# Lecture Notes: Two Binder Helices on a DUF86 Domain

The surface in play on this bacterial DUF86 domain-containing protein is mostly helical. It mixes greasy patches with many charged side chains, mainly basic ones, and a loop near the start of the chain adds to its edge. The binder is a 68-residue minibinder that covers this surface with its second and third helices.

Target sequence: MSSKPRKWKFRLRHVLEAIDRIEAYTSGLTVDQMAADRQRLDAVVWNLTVIGEAVRHIPDTVVSSYPEVPWSQMRGIRNRIVHEYDRLDTDIIWNVVQNELPPLIPVLQRILLEAAE

Starting binder sequence: DEIKEKLKAILEKYYLKAKQAESEDELLDVFSAGYDEIYDVSGEEGRKYIDILEKLLFFRYAKFLAQQ

Modelled complex:
Amino acid sequence: MSSKPRKWKFRLRHVLEAIDRIEAYTSGLTVDQMAADRQRLDAVVWNLTVIGEAVRHIPDTVVSSYPEVPWSQMRGIRNRIVHEYDRLDTDIIWNVVQNELPPLIPVLQRILLEAAE
Amino acid sequence: DEIKEKLKAILEKYYLKAKQAESEDELLDVFSAGYDEIYDVSGEEGRKYIDILEKLLFFRYAKFLAQQ
Repeated sequence: MSSKPRKWKFRLRHVLEAIDRIEAYTSGLTVDQMAADRQRLDAVVWNLTVIGEAVRHIPDTVVSSYPEVPWSQMRGIRNRIVHEYDRLDTDIIWNVVQNELPPLIPVLQRILLEAAE
Repeated sequence: DEIKEKLKAILEKYYLKAKQAESEDELLDVFSAGYDEIYDVSGEEGRKYIDILEKLLFFRYAKFLAQQ
């Protein structure tokens, strides 16, 4: 509907950059090494939260057109990584980082190409 | 230039709002609003200002995490 440059596409490019940053922060580490470096852990968590926030702004038409993306899991990242008493769940964070984010990259890149510039 | 001054004022406004945020949810609302305002002024050319906003808000966000 909107005739303006796609603000949601701009936010989706930001998601890809956040994934890149997370990979850079965690490459070559174990989960224990990530969890032991508080500045790194906080940066990873921030970027996961940025991803979830950006996904909240993706139009429903895009969401329904790309059901292979787990949109609801991405929107819920913040709630998924925080345990009771606001503690971070480093095992869930690690699983998201290692297993859930990398397969998204090619799909998100395709969305950016297919939704007209 | 005039657009740069507007963007700097937006960063200052949202940095102050971020310092007043009392929860992570409130901080994320501040981030989203600042993001939108920067984009509305400058479109994609304002990306470096959104990056600055993100860094400013990350410092505040990290303080919330440290309080846990």

Helix 2 of the binder lays L28, F31, Y35 and Y39 along the target, with F31 against W46 and Y35 against F10, R11 and H14. Between them, S32 hydrogen-bonds to target R11, E53 and H57, while D36 and D40 form salt bridges with target K7. Helix 3 brings R47 to target E17, I50 to F10, F58 and Y61 to W46, and L65 to D42 and V45.

Structures and outcomes alike are computed, by scoring modelled interfaces, and nothing here is measured. Each variant alters the working design, which is replaced only when a variant is predicted to bind better.

## 1. Y35W

The change sits mid-helix 2, facing target F10. It seems that the Y35W variant binds the target about as strongly as the working design, as far as the prediction can tell, so Y35 stays. Y35 touches target F10, R11 and H14. W35 keeps F10 and R11, gives up H14 and reaches K7, while the neighbouring binder residue F31 picks up H14. One large aromatic replaces another, which probably explains why so little changes.

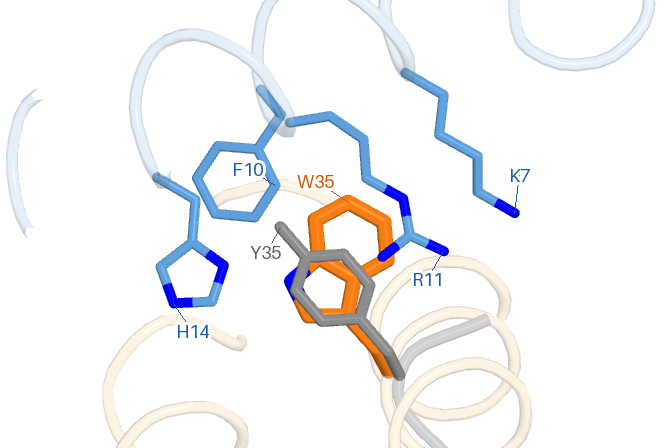
Close-up of Y35W, with the old side chain in gray, the new one in orange and target residues K7, F10, R11 and H14 in blue. Only one of the repeated predictions is pictured each time, with dashes for its possible hydrogen bonds; the text counts only contacts that most of the models share.

## 2. Y35I and Y39F

Both changes are on helix 2, one turn apart. The variant carrying them is predicted to be a stronger binder than the working design, and it becomes the new working design. I35 still packs against target F10 and R11 but leaves H14, and F39 adds R6 to the K7 and F10 contacts that Y39 already makes. Binder F31 gains H14 and V50, while D25 loses its salt bridge with R78. Both new side chains are less polar, which may suit the greasy face of F10, but the pair cannot show which change matters.

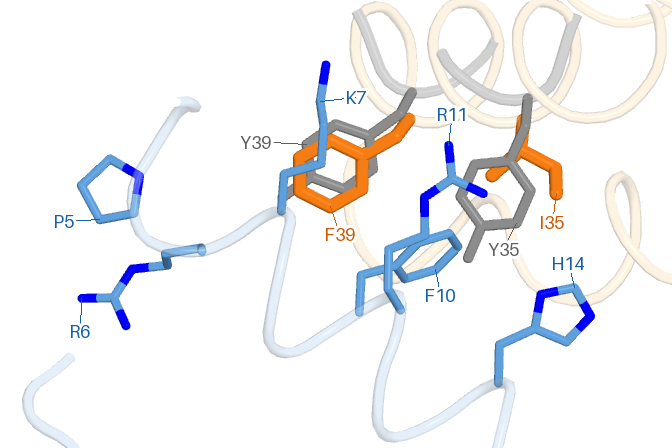
Close-up of Y35I and Y39F with target residues P5, R6, K7, F10, R11 and H14.

## 3. L28D

L28 lies near the start of helix 2 and packs against target T49. Think of L28D as a large downgrade to predicted binding; the working design keeps its leucine. D28 does gain a salt bridge with target R78, and so does its neighbour D25. In exchange the T49 contact goes, along with S32 on E53, Y61 on V45 and L65 on D42. The likely reading is that a charge here does not repay the loss of an apolar side chain.

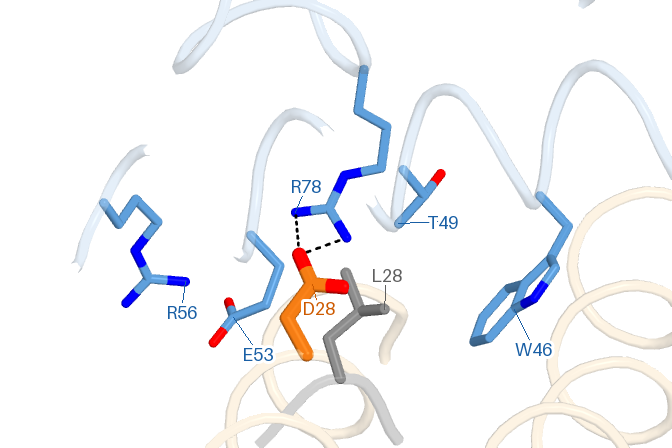
Close-up of L28D with target residues W46, T49, E53, R56 and R78.

## 4. Y61F

This change removes one hydroxyl from helix 3. As long as Y61F is included, the binder is predicted to outbind the working design, so F61 is carried forward. Y61 packs against target V45 and W46 and hydrogen-bonds to T49. F61 keeps both packing contacts and packs against T49 instead of hydrogen-bonding to it. Binder R47 also gains packing on H14. Plausibly, a fully apolar ring suits this largely greasy pocket better than one carrying a polar group.

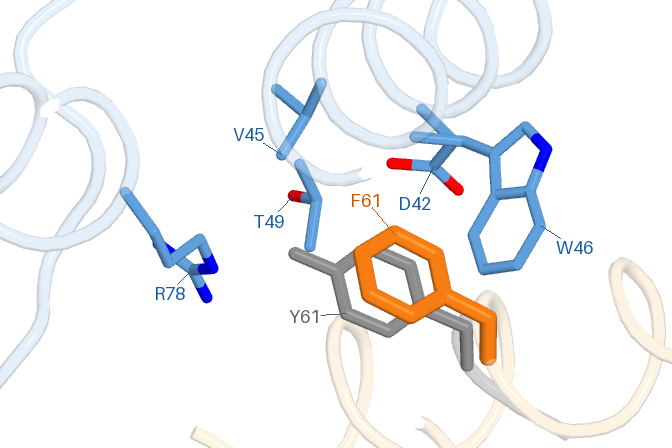
Close-up of Y61F with target residues D42, V45, W46, T49 and R78.

## 5. L28T

Position 28 comes up again, now with a small polar side chain. Of the two, the working design and the L28T variant, the better predicted binder is the working design, by a wide margin, so L28 stays. T28 leaves target T49 and rests on E53 instead. Elsewhere, F31 loses V50 and D51 loses its salt bridge with R21. As with aspartate, the shared feature is the loss of a greasy side chain, which is probably what hurts.

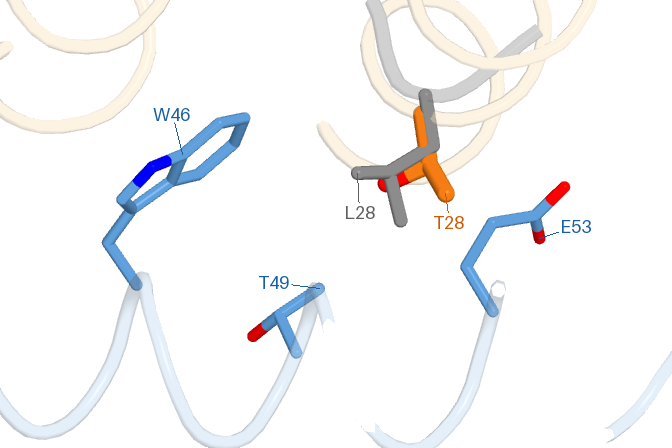
Close-up of L28T with target residues W46, T49 and E53.

## 6. E24L and I50V

E24 opens the helix 2 contact with a salt bridge to target R78, and I50 packs against F10 from helix 3. It seems that the variant with both changes binds the target about as strongly as the working design, by prediction, and neither is carried forward. L24 still packs against R78 but cannot pair with its charge; D25 takes up a salt bridge there, and L28 packs on R78 too. V50 keeps F10. The replacement salt bridge may help explain the level result.

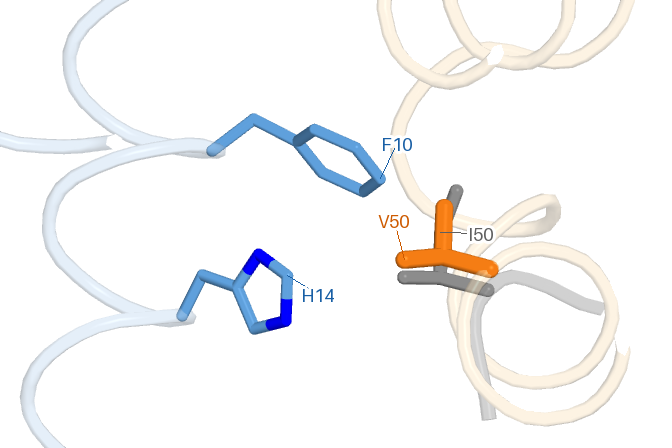
Close-up of I50V with target residues F10 and H14.

## 7. R47P

R47 is on helix 3, where it packs on target H14 and E17 and forms a salt bridge with E17, although R21 places a like charge nearby. The R47P variant is predicted to be a far weaker binder than the working design, which is retained. P47 touches only F10, and binder E44 loses its own packing there. Q68 gains a hydrogen bond to R78, evidently not enough to compensate. Proline also fits poorly within a helix, so the harm may go beyond the lost charge.

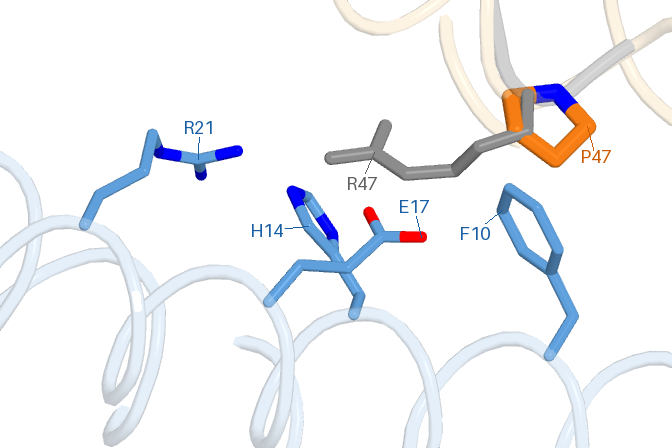
Close-up of R47P with target residues F10, H14, E17 and R21.

## 8. R47A

Alanine tests the same position without proline's effect on the helix. Think of R47A as a downgrade to predicted binding, though a smaller one than R47P; R47 remains. A47 makes only marginal contact with target F10, so the packing on H14 and E17 and the salt bridge with E17 all vanish. The nearby like charge of R21 is also relieved, yet the prediction still favors arginine, presumably for its reach and its charge opposite E17.

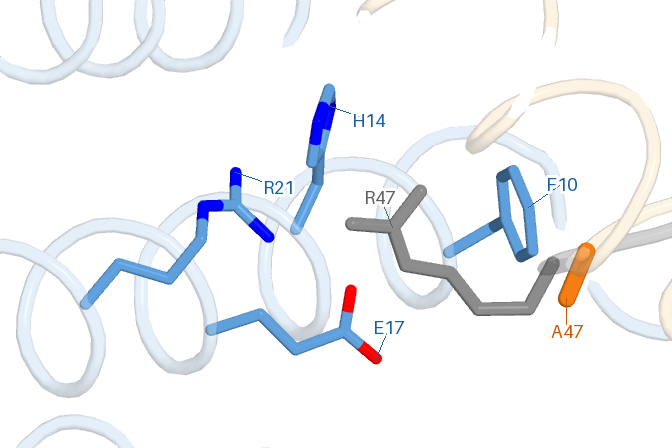
Close-up of R47A with target residues F10, H14, E17 and R21.

## 9. L28T and I50V

Two changes seen before now appear together. As long as both are included, the binder is predicted to underperform the working design by a wide margin, and the working design stands. T28 again trades target T49 for E53. V50 keeps F10 and adds H14, while R47 shifts from H14 towards R13, a like charge, and E54 loses its hydrogen bond to H14. L28T alone already carries a large predicted loss, so I50V need not be blamed.

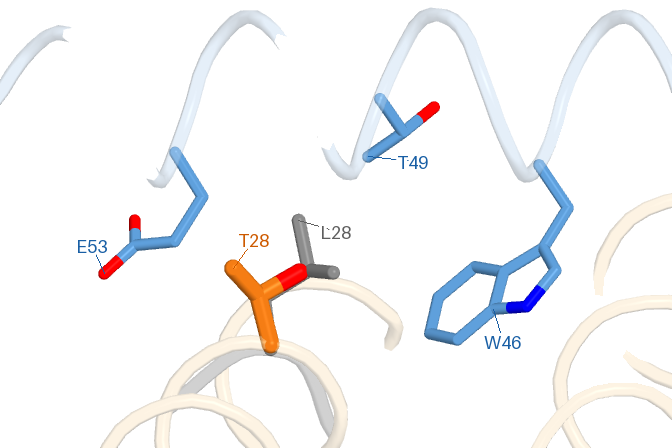
Close-up of L28T with target residues W46, T49 and E53.

## 10. R47E and A62R

The first change reverses a charge; the second places a long basic side chain further along helix 3. Of the two, the working design and this variant, the better predicted binder is the working design, and neither change is kept. E47 now faces target E17, like against like, and D51 loses its salt bridge with R21. R62 does well on paper, packing on Q39 and D42 and pairing with D42's charge. The repulsion at E17 is a likely cost, but the pair does not separate the two effects.

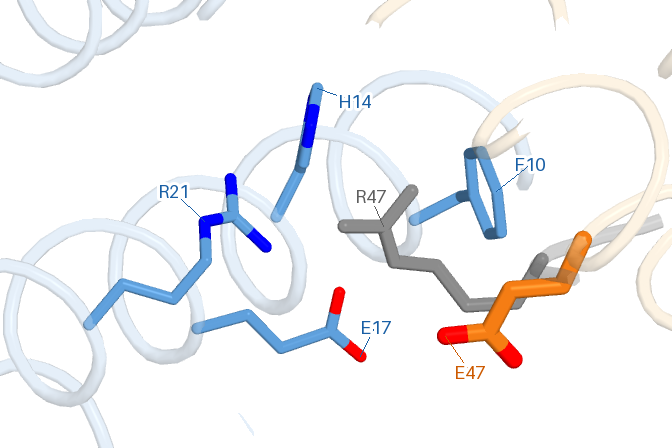
Close-up of R47E with target residues F10, H14, E17 and R21.

## 11. D36E and L65M

D36 forms a salt bridge with target R11, and L65 packs on D42 and V45 near the end of helix 3. It seems that the variant with both changes binds the target less strongly than the working design, by prediction, so both residues stay. E36 reaches K7 as well as R11, while M65 leaves D42 and V45 for L88. Contacts also go at E44, R47 and F61. The swapped packing at position 65 may matter, but the pair cannot settle it.

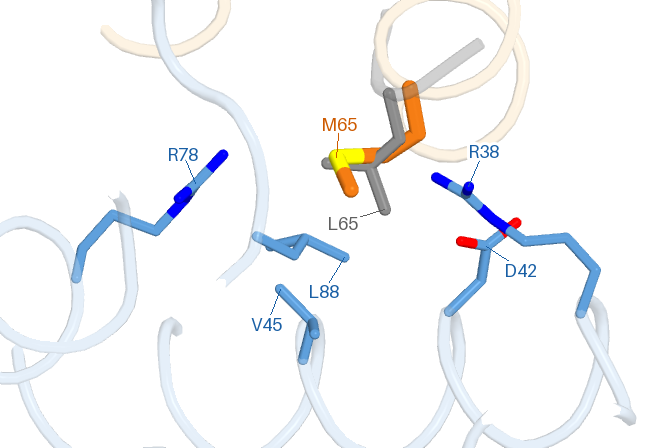
Close-up of L65M with target residues R38, D42, V45, R78 and L88.

## 12. I50M

Here position 50 changes alone. The I50M variant is predicted to be a weaker binder than the working design, and I50 is kept. M50 still packs against target F10, so the direct contact hardly explains the result. What changes is next door: R47 loses its packing on H14 and E17. Perhaps the longer, more flexible side chain disturbs that neighbour, but this is only a guess.

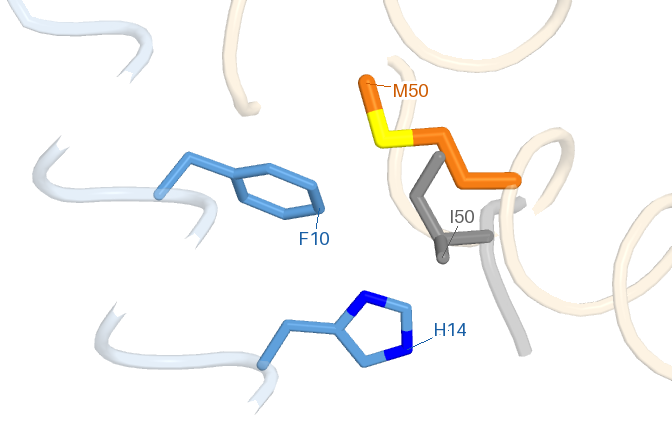
Close-up of I50M with target residues F10 and H14.

## 13. F39Y

This change puts back the hydroxyl at position 39. Think of F39Y as a neutral edit for predicted binding; F39 stays. Y39 packs on target K4, K7 and F10, gives up R6, and hydrogen-bonds to the backbone of P5. The gain of a polar contact seems to balance whatever the hydroxyl costs. It also hints that Y39F adds little to the earlier paired improvement, although Y61F has joined the design since.

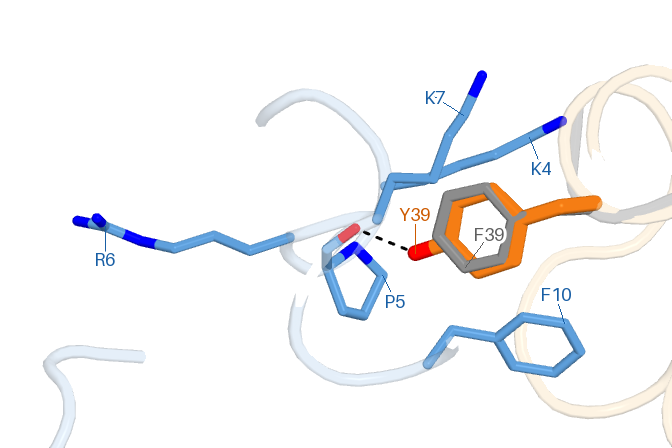
Close-up of F39Y with target residues K4, P5, R6, K7 and F10.

## 14. F39D and I50Y

One change puts a charge on helix 2, the other a bulky ring on helix 3. As long as both are included, the binder is predicted to underperform the working design badly, so neither is adopted. D39 keeps only target F10, losing R6 and K7. Y50 moves from F10 to H14, and binder I35 loses F10 as well. Packing around F10 thins out on both helices, a plausible cause, though the shares are unknown.

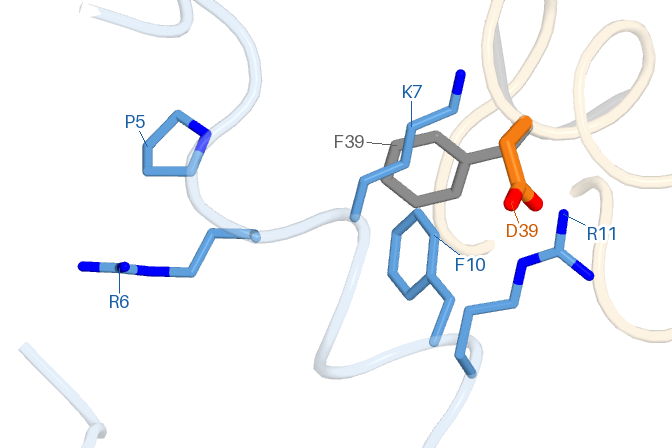
Close-up of F39D with target residues P5, R6, K7, F10 and R11.

## 15. A62N and L65V

Both changes fall late in helix 3. Of the two, the working design and this variant, the better predicted binder is the working design, by a large margin, and it is left as it is. N62 packs on target D42, which A62 only grazes. V65, however, loses D42 and V45 and sits at the fringe of R78. Valine is shorter than leucine, so lost reach at position 65 is the likelier problem, though no variant isolates it.

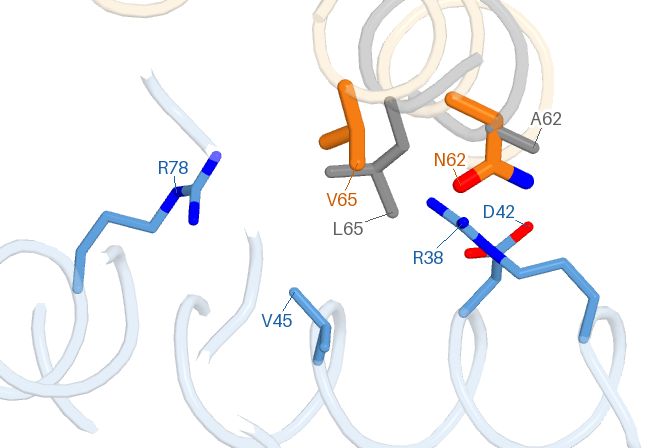
Close-up of A62N and L65V with target residues R38, D42, V45 and R78.

## 16. S32G and F61L

S32 hydrogen-bonds to target R11, E53 and H57, and F61 packs on V45, W46 and T49. It seems that the variant with both changes binds the target far less strongly than the working design, by prediction, and both residues stay. G32 keeps only its backbone hydrogen bond to R11. L61 keeps only W46. Lost polar contacts and a lost aromatic ring are both credible causes, and they cannot be told apart here.

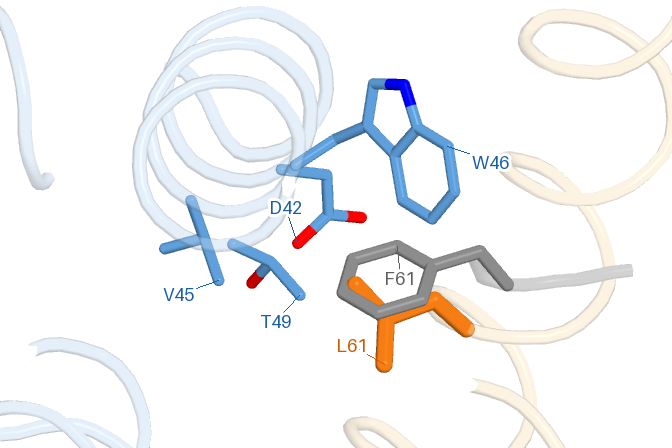
Close-up of F61L with target residues D42, V45, W46 and T49.

## The final design

The best design overall is the start with Y35I, Y39F and Y61F. It is predicted to bind far better than the start, through an interface modelled with confidence.

Final binder sequence: DEIKEKLKAILEKYYLKAKQAESEDELLDVFSAGIDEIFDVSGEEGRKYIDILEKLLFFRFAKFLAQQ

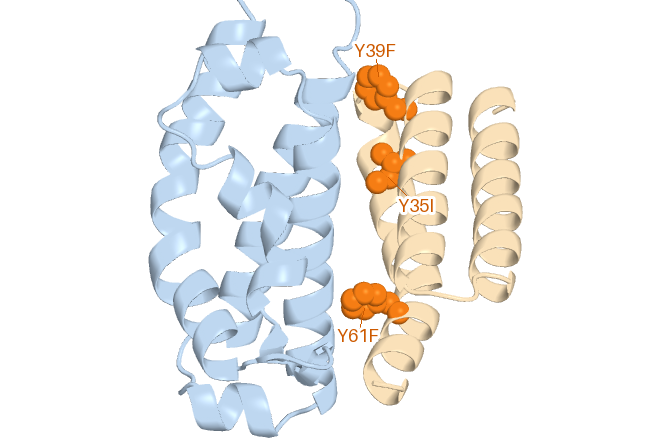
The whole final complex, with the target in pale blue, the binder in pale orange and the side chains that differ from the start as orange spheres.

## What this target wants from a binder

The predictions favor a greasy stripe along both binder helices, framed by well-placed charges. On helix 2, position 28 wants an apolar side chain such as leucine near target T49; aspartate and threonine both cost a lot. Position 39 accepts phenylalanine or tyrosine beside K7 and F10. Isoleucine at 35 belongs to a favorable pair, while tyrosine and tryptophan there score alike.

On helix 3, position 61 favors phenylalanine over tyrosine against V45, W46 and T49. Position 50 favors isoleucine over methionine by F10, and valine looks tolerable. Leucine at 65 appears best left alone, though both of its replacements were tested in pairs. F31 and F58, both against W46, look central from their contacts but remain untested.

Among polar positions, R47 opposite E17 is the best supported: alanine and proline both weaken predicted binding, and glutamate does so in a pair. S32 probably earns its place through its hydrogen bonds. Acidic residues suit the basic side chains K7, R11, R13, R21 and R78, although E24 can apparently be replaced when D25 covers R78.

What to avoid, then, is polarity at position 28, proline at position 47, and a new salt bridge bought with lost packing.